# A nanobody against a plant ubiquitin-like domain

The target was a ubiquitin-like domain-containing protein from flowering plants (Mesangiospermae), possibly a single domain of it: MIEVVLNDRLGKKVRVKCNEDDTIGDLKKLVAAQTGTRADKIRIQKWYTIYKDHITLKDYEIHDGMGLELYYN

The starting binder was a nanobody of 118 residues: ELQLVESGGGLVQAGGSLTVSCAASGFTISRYAVHWSRQAPGKERELVATIFKRGITDYADTVKGRFTISRDNAKNTLYLQMNSLKPEDTAMYYCARYDSRYNDKAYWGQGTQVTVSG

Backbone model:
Amino acid sequence: MIEVVLNDRLGKKVRVKCNEDDTIGDLKKLVAAQTGTRADKIRIQKWYTIYKDHITLKDYEIHDGMGLELYYN
Amino acid sequence: ELQLVESGGGLVQAGGSLTVSCAASGFTISRYAVHWSRQAPGKERELVATIFKRGITDYADTVKGRFTISRDNAKNTLYLQMNSLKPEDTAMYYCARYDSRYNDKAYWGQGTQVTVSG
């Protein structure tokens, strides 16, 4: 169980508890539930990497407390 | 000291092939997710290809089927094989690794120029 911090373009922080074995798609569903949005309208990225739905947080080396960028489509 | 040194760029005609290399020192590339990105003049830097620690690969849609990322762990070197090159592939190509410990800054080399003429 890890916690990731998603920062939107307005500076709002969304903290989500998840498992490192979750996919990015699973994370988007958790974010959607917490923010009242649709998972298919969420883009998560860091630096120049737009995270793809089928790859796990573990494979992307996303760790506990890591900050991610949150965008809505 | 962590260093990434790209090489192998050059001038190539459209439809041609080129392999660029990235020699890593100060860390073991097989222990990290590492990637190639590119930046053309006047454009934002674009992620091109990633090879993950477990060996899974991922590609930008613009290069999928034409480019192949690989690594040689004995040489601590990352490669990008580029086939069927197009003029829009013209860019400075950079290798990097992710480093979440330092607040999301990726480590990059100086880049290697690939120019595709038509």

The site lay mostly on target loops. It included an aromatic stretch around Trp47 and Tyr48, a positive charge at Lys52, a patch where Ile55 joined the helical residues Asp59 and Tyr60, and a loop carrying Glu61, His63 and Met66. The nanobody met it with its three variable loops, CDR1 to CDR3, and part of its framework.

All structures and binding effects described here were predicted by computation, and none was measured. Numbering is sequential along each chain and follows no antibody scheme. Each trial altered the current lead, meaning the best design up to that point, and was compared with it.

## CDR2 and CDR3 at the starting interface

Trial 1 made Asp58→Tyr in CDR2, where the aspartate lay against target Lys52 and formed a salt bridge with it. The prediction suggested poorer binding to the target. The variant could not be placed reliably, so its contacts were unknown, but a neutral ring cannot supply the charge that paired with the lysine.

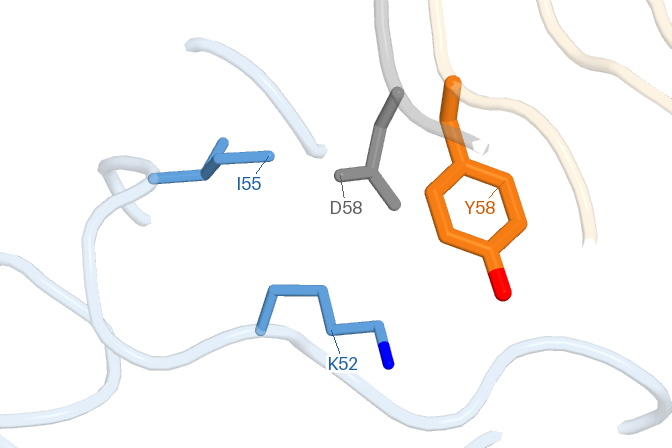
Asp58→Tyr is shown with target Lys52 and Ile55, with the old side chain gray, the new one orange and target residues blue. Only one of the repeated predictions is pictured each time, with dashes for its possible hydrogen bonds; some don't hold up in repeat predictions, and the text doesn't count them.

Trial 2 made Ser100→Asp in CDR3, where the serine rested on target Met66. The substitution was predicted to be unfavorable for binding. No dependable structure emerged, though a carboxylate would plausibly sit poorly beside a nonpolar methionine and near the acidic target Glu61.

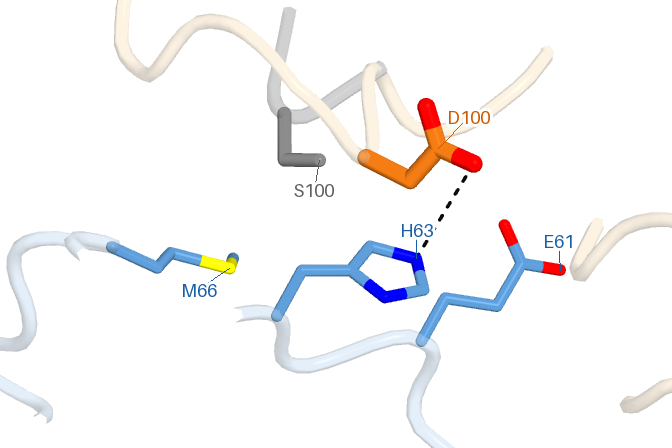
Ser100→Asp is shown with target Glu61, His63 and Met66.

Trial 3 made Asp104→Gln in CDR3, at a residue that only grazed target Trp47. The bottom line was that predicted binding was unaffected. Binder Gln104 and Lys105 both settled against that tryptophan, while binder Ala33 lost its backbone hydrogen bond to target Glu61. The gains and loss may have cancelled, and the substitution was not kept.

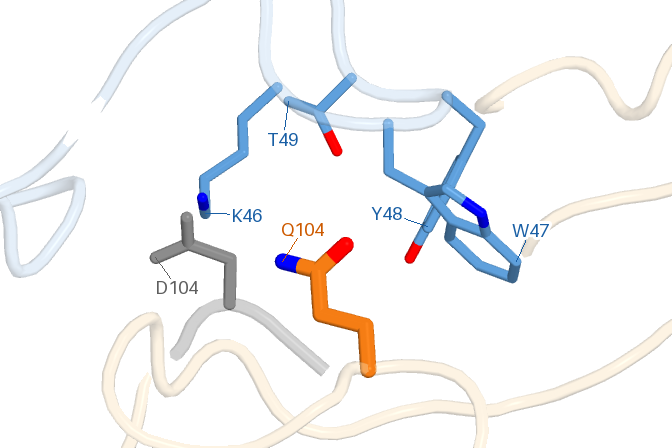
Asp104→Gln is shown with target Lys46, Trp47, Tyr48 and Thr49, the old binder laid onto the new pose.

Trial 4 combined Phe52→Met with Asp104→Ser. The CDR2 phenylalanine had covered target Ile55, Asp59 and Tyr60, while the aspartate brushed target Trp47. This binder was predicted to engage the target less tightly than the current lead did. Its placement was uncertain. A flexible methionine may have replaced the flat ring poorly, but neither substitution was tested alone.

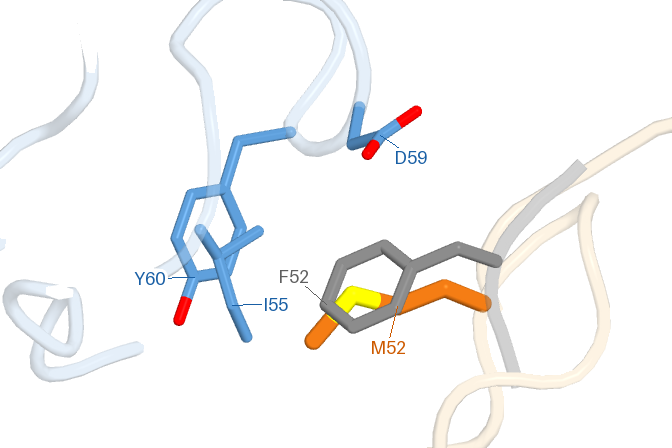
Phe52→Met is shown with target Ile55, Asp59 and Tyr60.

Trial 5 paired Asp58→Glu with Asp104→Trp, altering the salt bridge partner of target Lys52 and the light contact with target Trp47. The modelled complex was likely looser than with the current lead, which remained the starting design. No trustworthy geometry was obtained. Glutamate kept the charge, so its extra length, the bulk of the new tryptophan, or both could have been responsible.

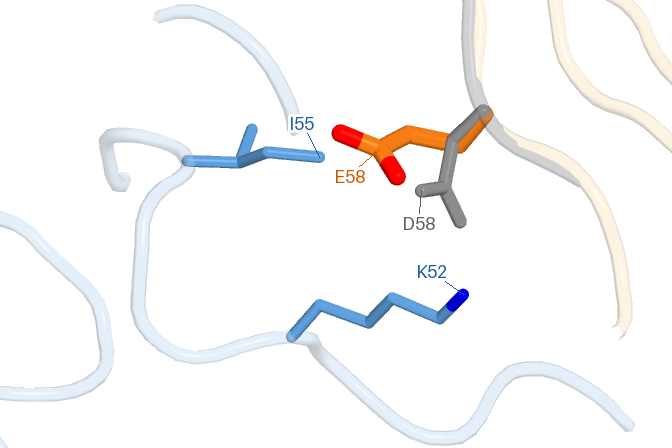
Asp58→Glu is shown with target Lys52 and Ile55, the variant laid onto the earlier design's pose.

## CDR3 and the target's aromatic loop

Trial 6 made Ala106→Ile in CDR3, where the alanine scarcely reached target Trp47. With this substitution, predicted binding came out stronger than for the current lead. The isoleucine lay against both Trp47 and Tyr48 of the target, probably covering ring surface that a lone methyl group had left exposed. This variant became the current lead.

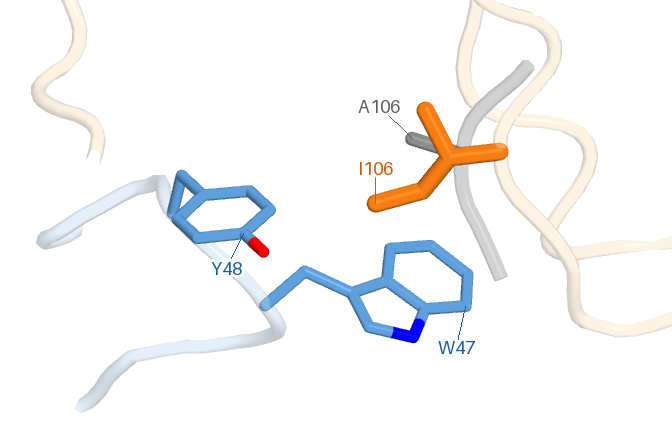
Ala106→Ile is shown with target Trp47 and Tyr48.

Trial 7 combined Tyr59→Phe in CDR2 with Tyr98→Glu in CDR3. Binder Tyr59 had made a backbone hydrogen bond to target Lys52, and binder Tyr98 had leaned on target Trp47. The calculation suggested far poorer binding and gave no reliable arrangement. A backbone bond does not need the tyrosine hydroxyl, so the charge at position 98 was the likelier cause, although the trial did not separate the two.

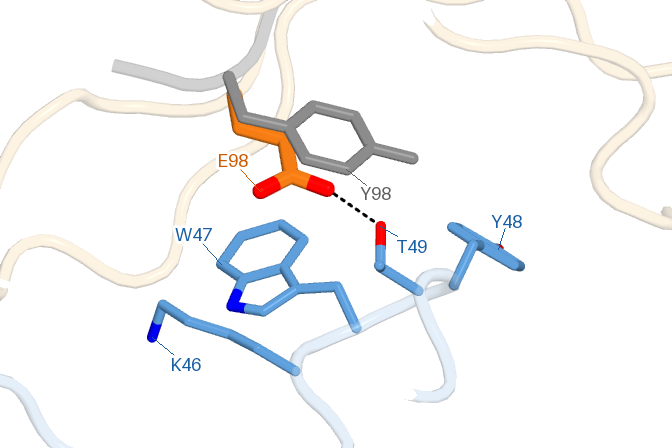
Tyr98→Glu is shown with target Lys46, Trp47, Tyr48 and Thr49.

Trial 8 made Tyr98→Phe and Ile106→Gly. Both old residues had touched target Trp47, and the isoleucine also met target Tyr48. The pair was computed to be unfavorable for binding. The glycine held no lasting contact, and the phenylalanine lay against target Thr49 and Tyr60 instead. Binder Asp58 gained a hydrogen bond to target His54, while binder Ser100 lost one to the backbone of target Glu61. Withdrawing both side chains from the tryptophan may explain the decline.

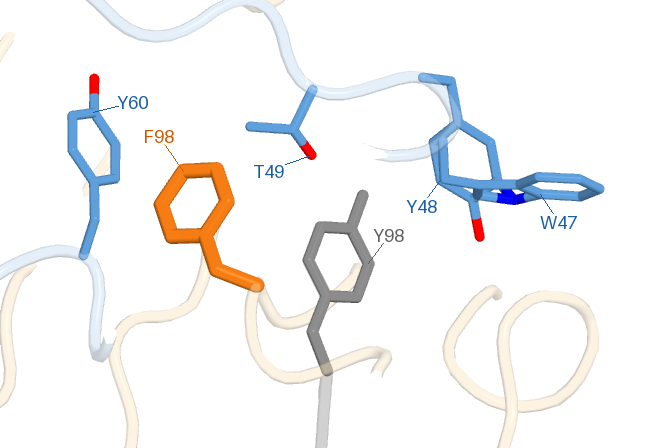
Tyr98→Phe is shown with target Trp47, Tyr48, Thr49 and Tyr60.

## Across the site, from target Glu61 to Lys46

Trial 9 made Tyr32→Arg in CDR1, where the tyrosine skimmed target Glu61. On balance, modelled binding was unaffected, and the current lead stayed. The arginine formed a salt bridge with that glutamate, but binder Arg45 left target Tyr48 and binder Asp58 left target Ile55. Those losses may have offset the new charge pair.

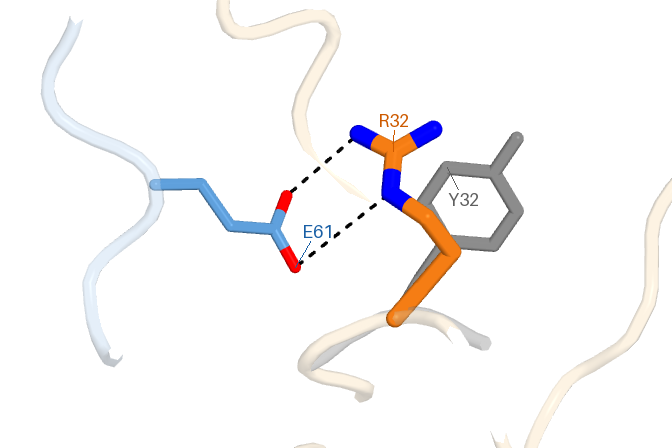
Tyr32→Arg is shown with target Glu61.

Trial 10 combined Asp58→Trp with Tyr98→Asn. The aspartate had paired with target Lys52 and touched target Ile55, and the tyrosine had rested on target Trp47. This binder was expected to engage the target far less tightly than the current lead did. It could not be positioned with confidence, perhaps because a salt bridge and an aromatic contact were removed together.

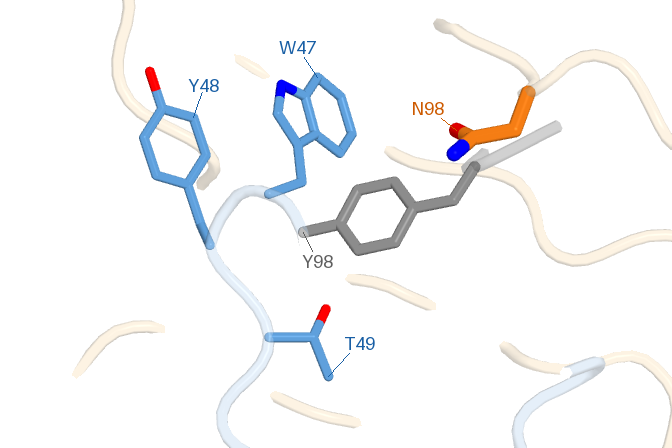
Tyr98→Asn, one of the paired substitutions, is shown with target Trp47, Tyr48 and Thr49.

Trial 11 made Tyr98→Asn alone, replacing the ring that met target Trp47. The predicted complex was likely looser than with the current lead. Its geometry was unresolved, but a small amide probably could not cover the same surface. The drop was smaller than in trial 10, implying that Asp58→Trp had added a cost there.

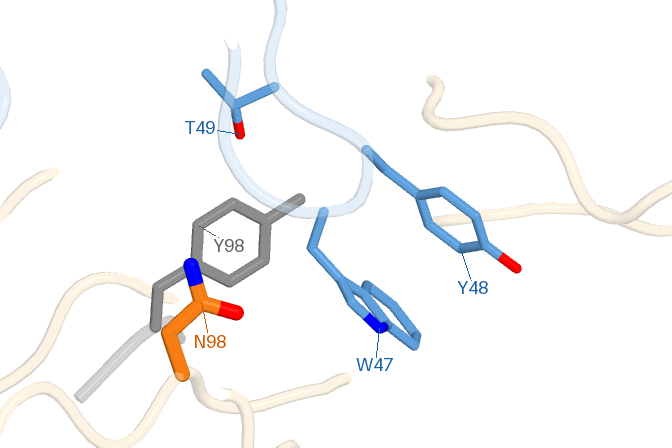
Tyr98→Asn is shown with target Trp47, Tyr48 and Thr49.

Trial 12 joined Phe52→Val to Ser100→Ile. The phenylalanine had spanned target Ile55, Asp59 and Tyr60. The serine had touched target Met66, hydrogen bonded to the backbone of target Glu61, and used its own backbone to bond to target His63. With both substitutions, computed binding came out far weaker than for the current lead, and no clear structure emerged. Valine may have been too short for its patch, and isoleucine too bulky or nonpolar for the serine's place.

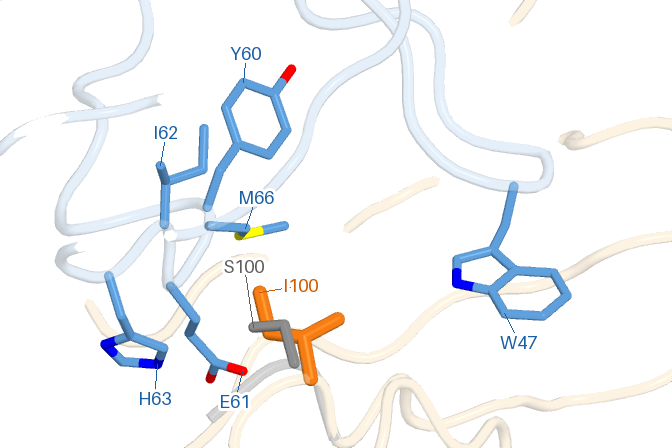
Ser100→Ile is shown with target residues including Trp47, Glu61, His63 and Met66.

Trial 13 made Ala33→Asn in CDR1, where the alanine's backbone had hydrogen bonded to target Glu61. The prediction suggested unchanged binding. The asparagine bonded to the backbone of target Asp59 instead, and binder Lys53 gained a salt bridge with target Glu61. Polar groups must shed water to pair, which may be why the exchange brought no net gain. It was not carried forward.

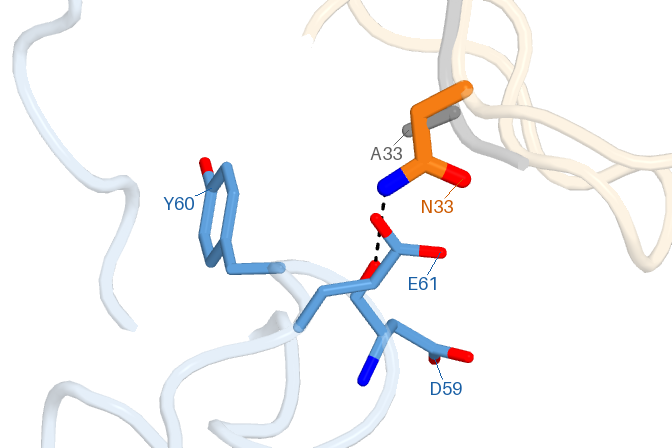
Ala33→Asn is shown with target Asp59, Tyr60 and Glu61.

Trial 14 made Asp104→Tyr. In the current lead, unlike the start, this aspartate formed a salt bridge with target Lys46 and sat against target Trp47. The substitution was predicted to be unfavorable for binding. The tyrosine hardly touched the tryptophan, and binder Ser100 came away from target Met66. The ring apparently offered little in return for the salt bridge, which had not been at stake when glutamine was tolerated in trial 3.

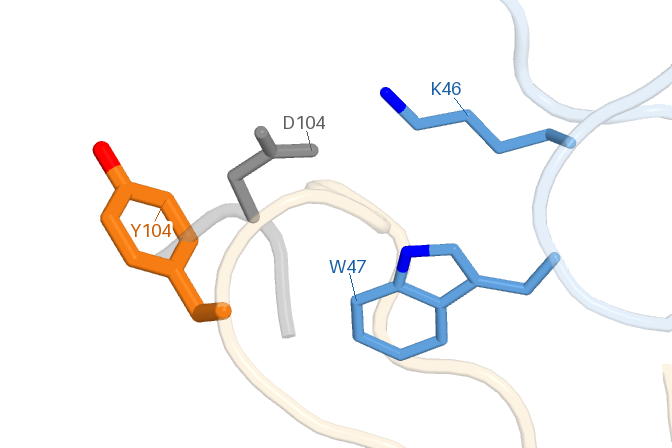
Asp104→Tyr is shown with target Lys46 and Trp47.

Trial 15 combined Phe52→His with Ile106→Tyr. The phenylalanine had lain on target Ile55, Asp59 and Tyr60, and the isoleucine on target Trp47 and Tyr48. The bottom line was far poorer predicted binding. Without a credible structure, the more polar ring at binder position 52 and the added bulk at 106 both remained possible causes.

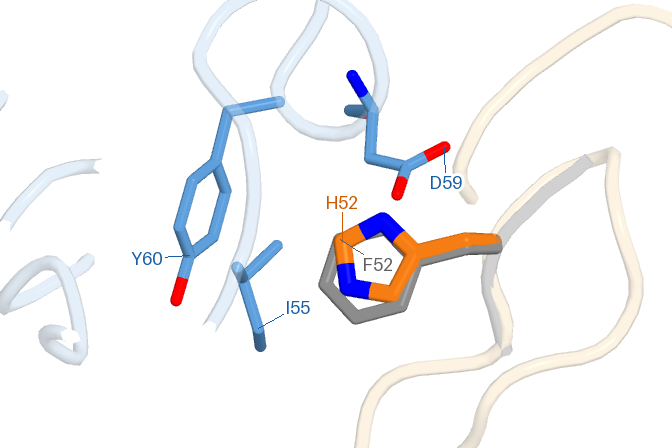
Phe52→His is shown with target Ile55, Asp59 and Tyr60, the variant laid onto the earlier design's pose.

## The target's His63 loop and neighboring patches

Trial 16 made Arg101→His in CDR3, where the arginine had only glancing contact with target His63. This binder was predicted to engage the target more tightly than the current lead did, and it took over that role. The two histidines lay together, and binder Leu47 gained contact with target Tyr48. Meanwhile binder Ser100 lost its bond to the backbone of target Glu61, and binder Asp104 left target Trp47. A compact ring may have fitted here better than a long, charged chain.

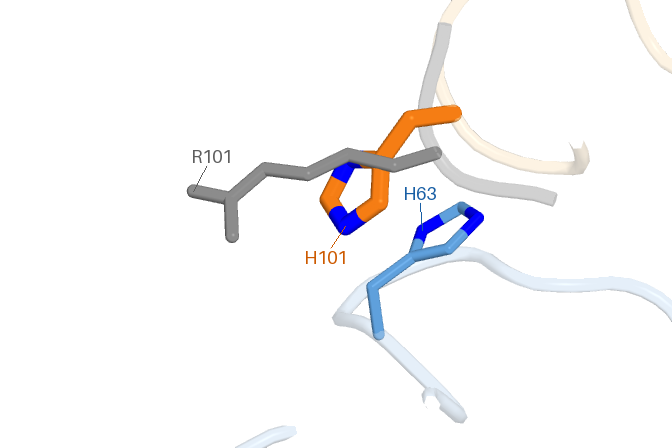
Arg101→His is shown with target His63.

Trial 17 made Lys53→Ser in CDR2 together with Ser100→Thr. The lysine had no consistent target contact, while binder Ser100 touched target Trp47 and Met66 and made a backbone hydrogen bond to target His63. The modelled complex was likely tighter than with the current lead, so both substitutions were kept.

Binder Ser53 also found no steady partner, and Thr100 kept the packing without the hydrogen bond. The gains appeared at binder Tyr98, which now pressed on target Thr49 and hydrogen bonded to the backbone of target Tyr48 and Thr49. Threonine's branched side chain may have steadied CDR3, but neither substitution could be credited alone.

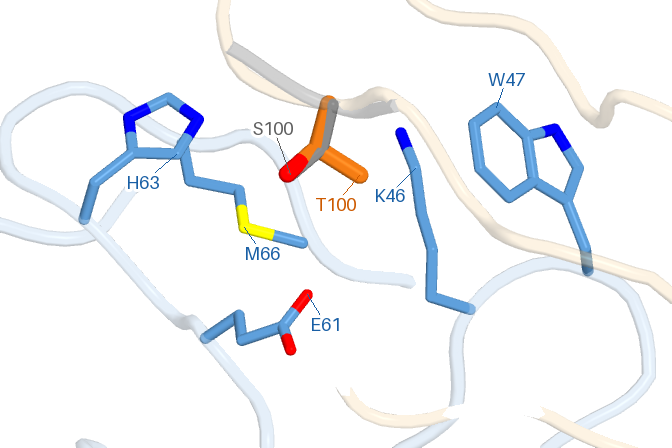
Ser100→Thr is shown with target Lys46, Trp47, Glu61, His63 and Met66.

Trial 18 made Tyr98→Pro. By then the tyrosine lay against target Trp47 and Thr49, with hydrogen bonds to the backbone of target Tyr48 and Thr49 and to the latter's side chain. With proline, predicted binding came out far weaker than for the current lead. No reliable placement was found. Proline lacks both the aromatic ring and the hydroxyl, and it may also have distorted the loop.

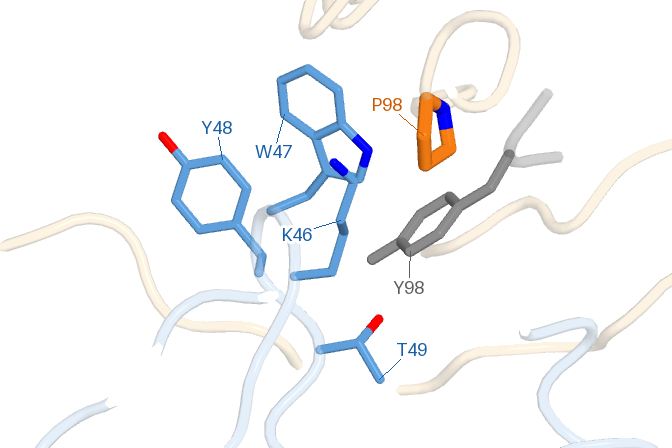
Tyr98→Pro is shown with target Lys46, Trp47, Tyr48 and Thr49.

Trial 19 made Phe52→Leu, replacing the ring that covered target Ile55, Asp59 and Tyr60. The calculation suggested poorer binding. Leucine retained target Asp59 and Tyr60 but missed Ile55, which binder Asp58 also lost. Binder Tyr59 gave up its bond to target Lys52, and binder Asp104 left target Trp47. New contacts from binder Ile56 to target Asp59 and binder Thr100 to target Lys46 apparently did not compensate. The patch seemed to need the ring's reach as well as its nonpolar character.

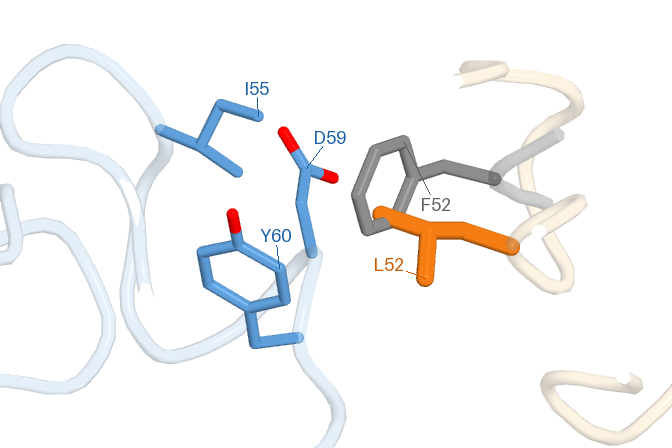
Phe52→Leu is shown with target Ile55, Asp59 and Tyr60.

## The whole interface

The best design came from trial 17 and carried Lys53→Ser, Ser100→Thr, Arg101→His and Ala106→Ile: ELQLVESGGGLVQAGGSLTVSCAASGFTISRYAVHWSRQAPGKERELVATIFSRGITDYADTVKGRFTISRDNAKNTLYLQMNSLKPEDTAMYYCARYDTHYNDKIYWGQGTQVTVSG

Its predicted binding was far better than that of the start, although confidence in the modelled interface was only moderate.

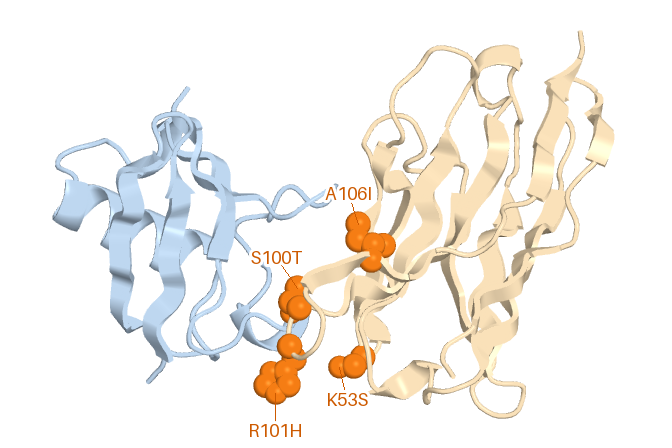
The final complex is shown with the target pale blue, the binder pale orange and the side chains that differ from the start as orange spheres.

The predictions favored a binder that covered the target's Trp47 to Thr49 loop with a tyrosine at position 98, offering a ring and a hydroxyl, and a branched nonpolar isoleucine at 106. Framework residues Arg45, Leu47 and Trp108 supported them around target Tyr48. Threonine at binder position 100 was favored together with serine at 53. So was histidine at 101, although its contact with target His63 was not evident in the final model.

Elsewhere, the predictions favored phenylalanine at binder position 52 over target Ile55, Asp59 and Tyr60, and aspartates at 58 and 104 facing target Lys52 and Lys46, respectively. Binder Arg54 paired with target Asp59 but was never varied, and new polar contacts from CDR1 brought no net benefit. The binder changes to avoid, on these predictions, were removing the aromatic ring at 52 or 98, placing an acid at 100, and trading either salt-bridging aspartate for a bulky aromatic residue.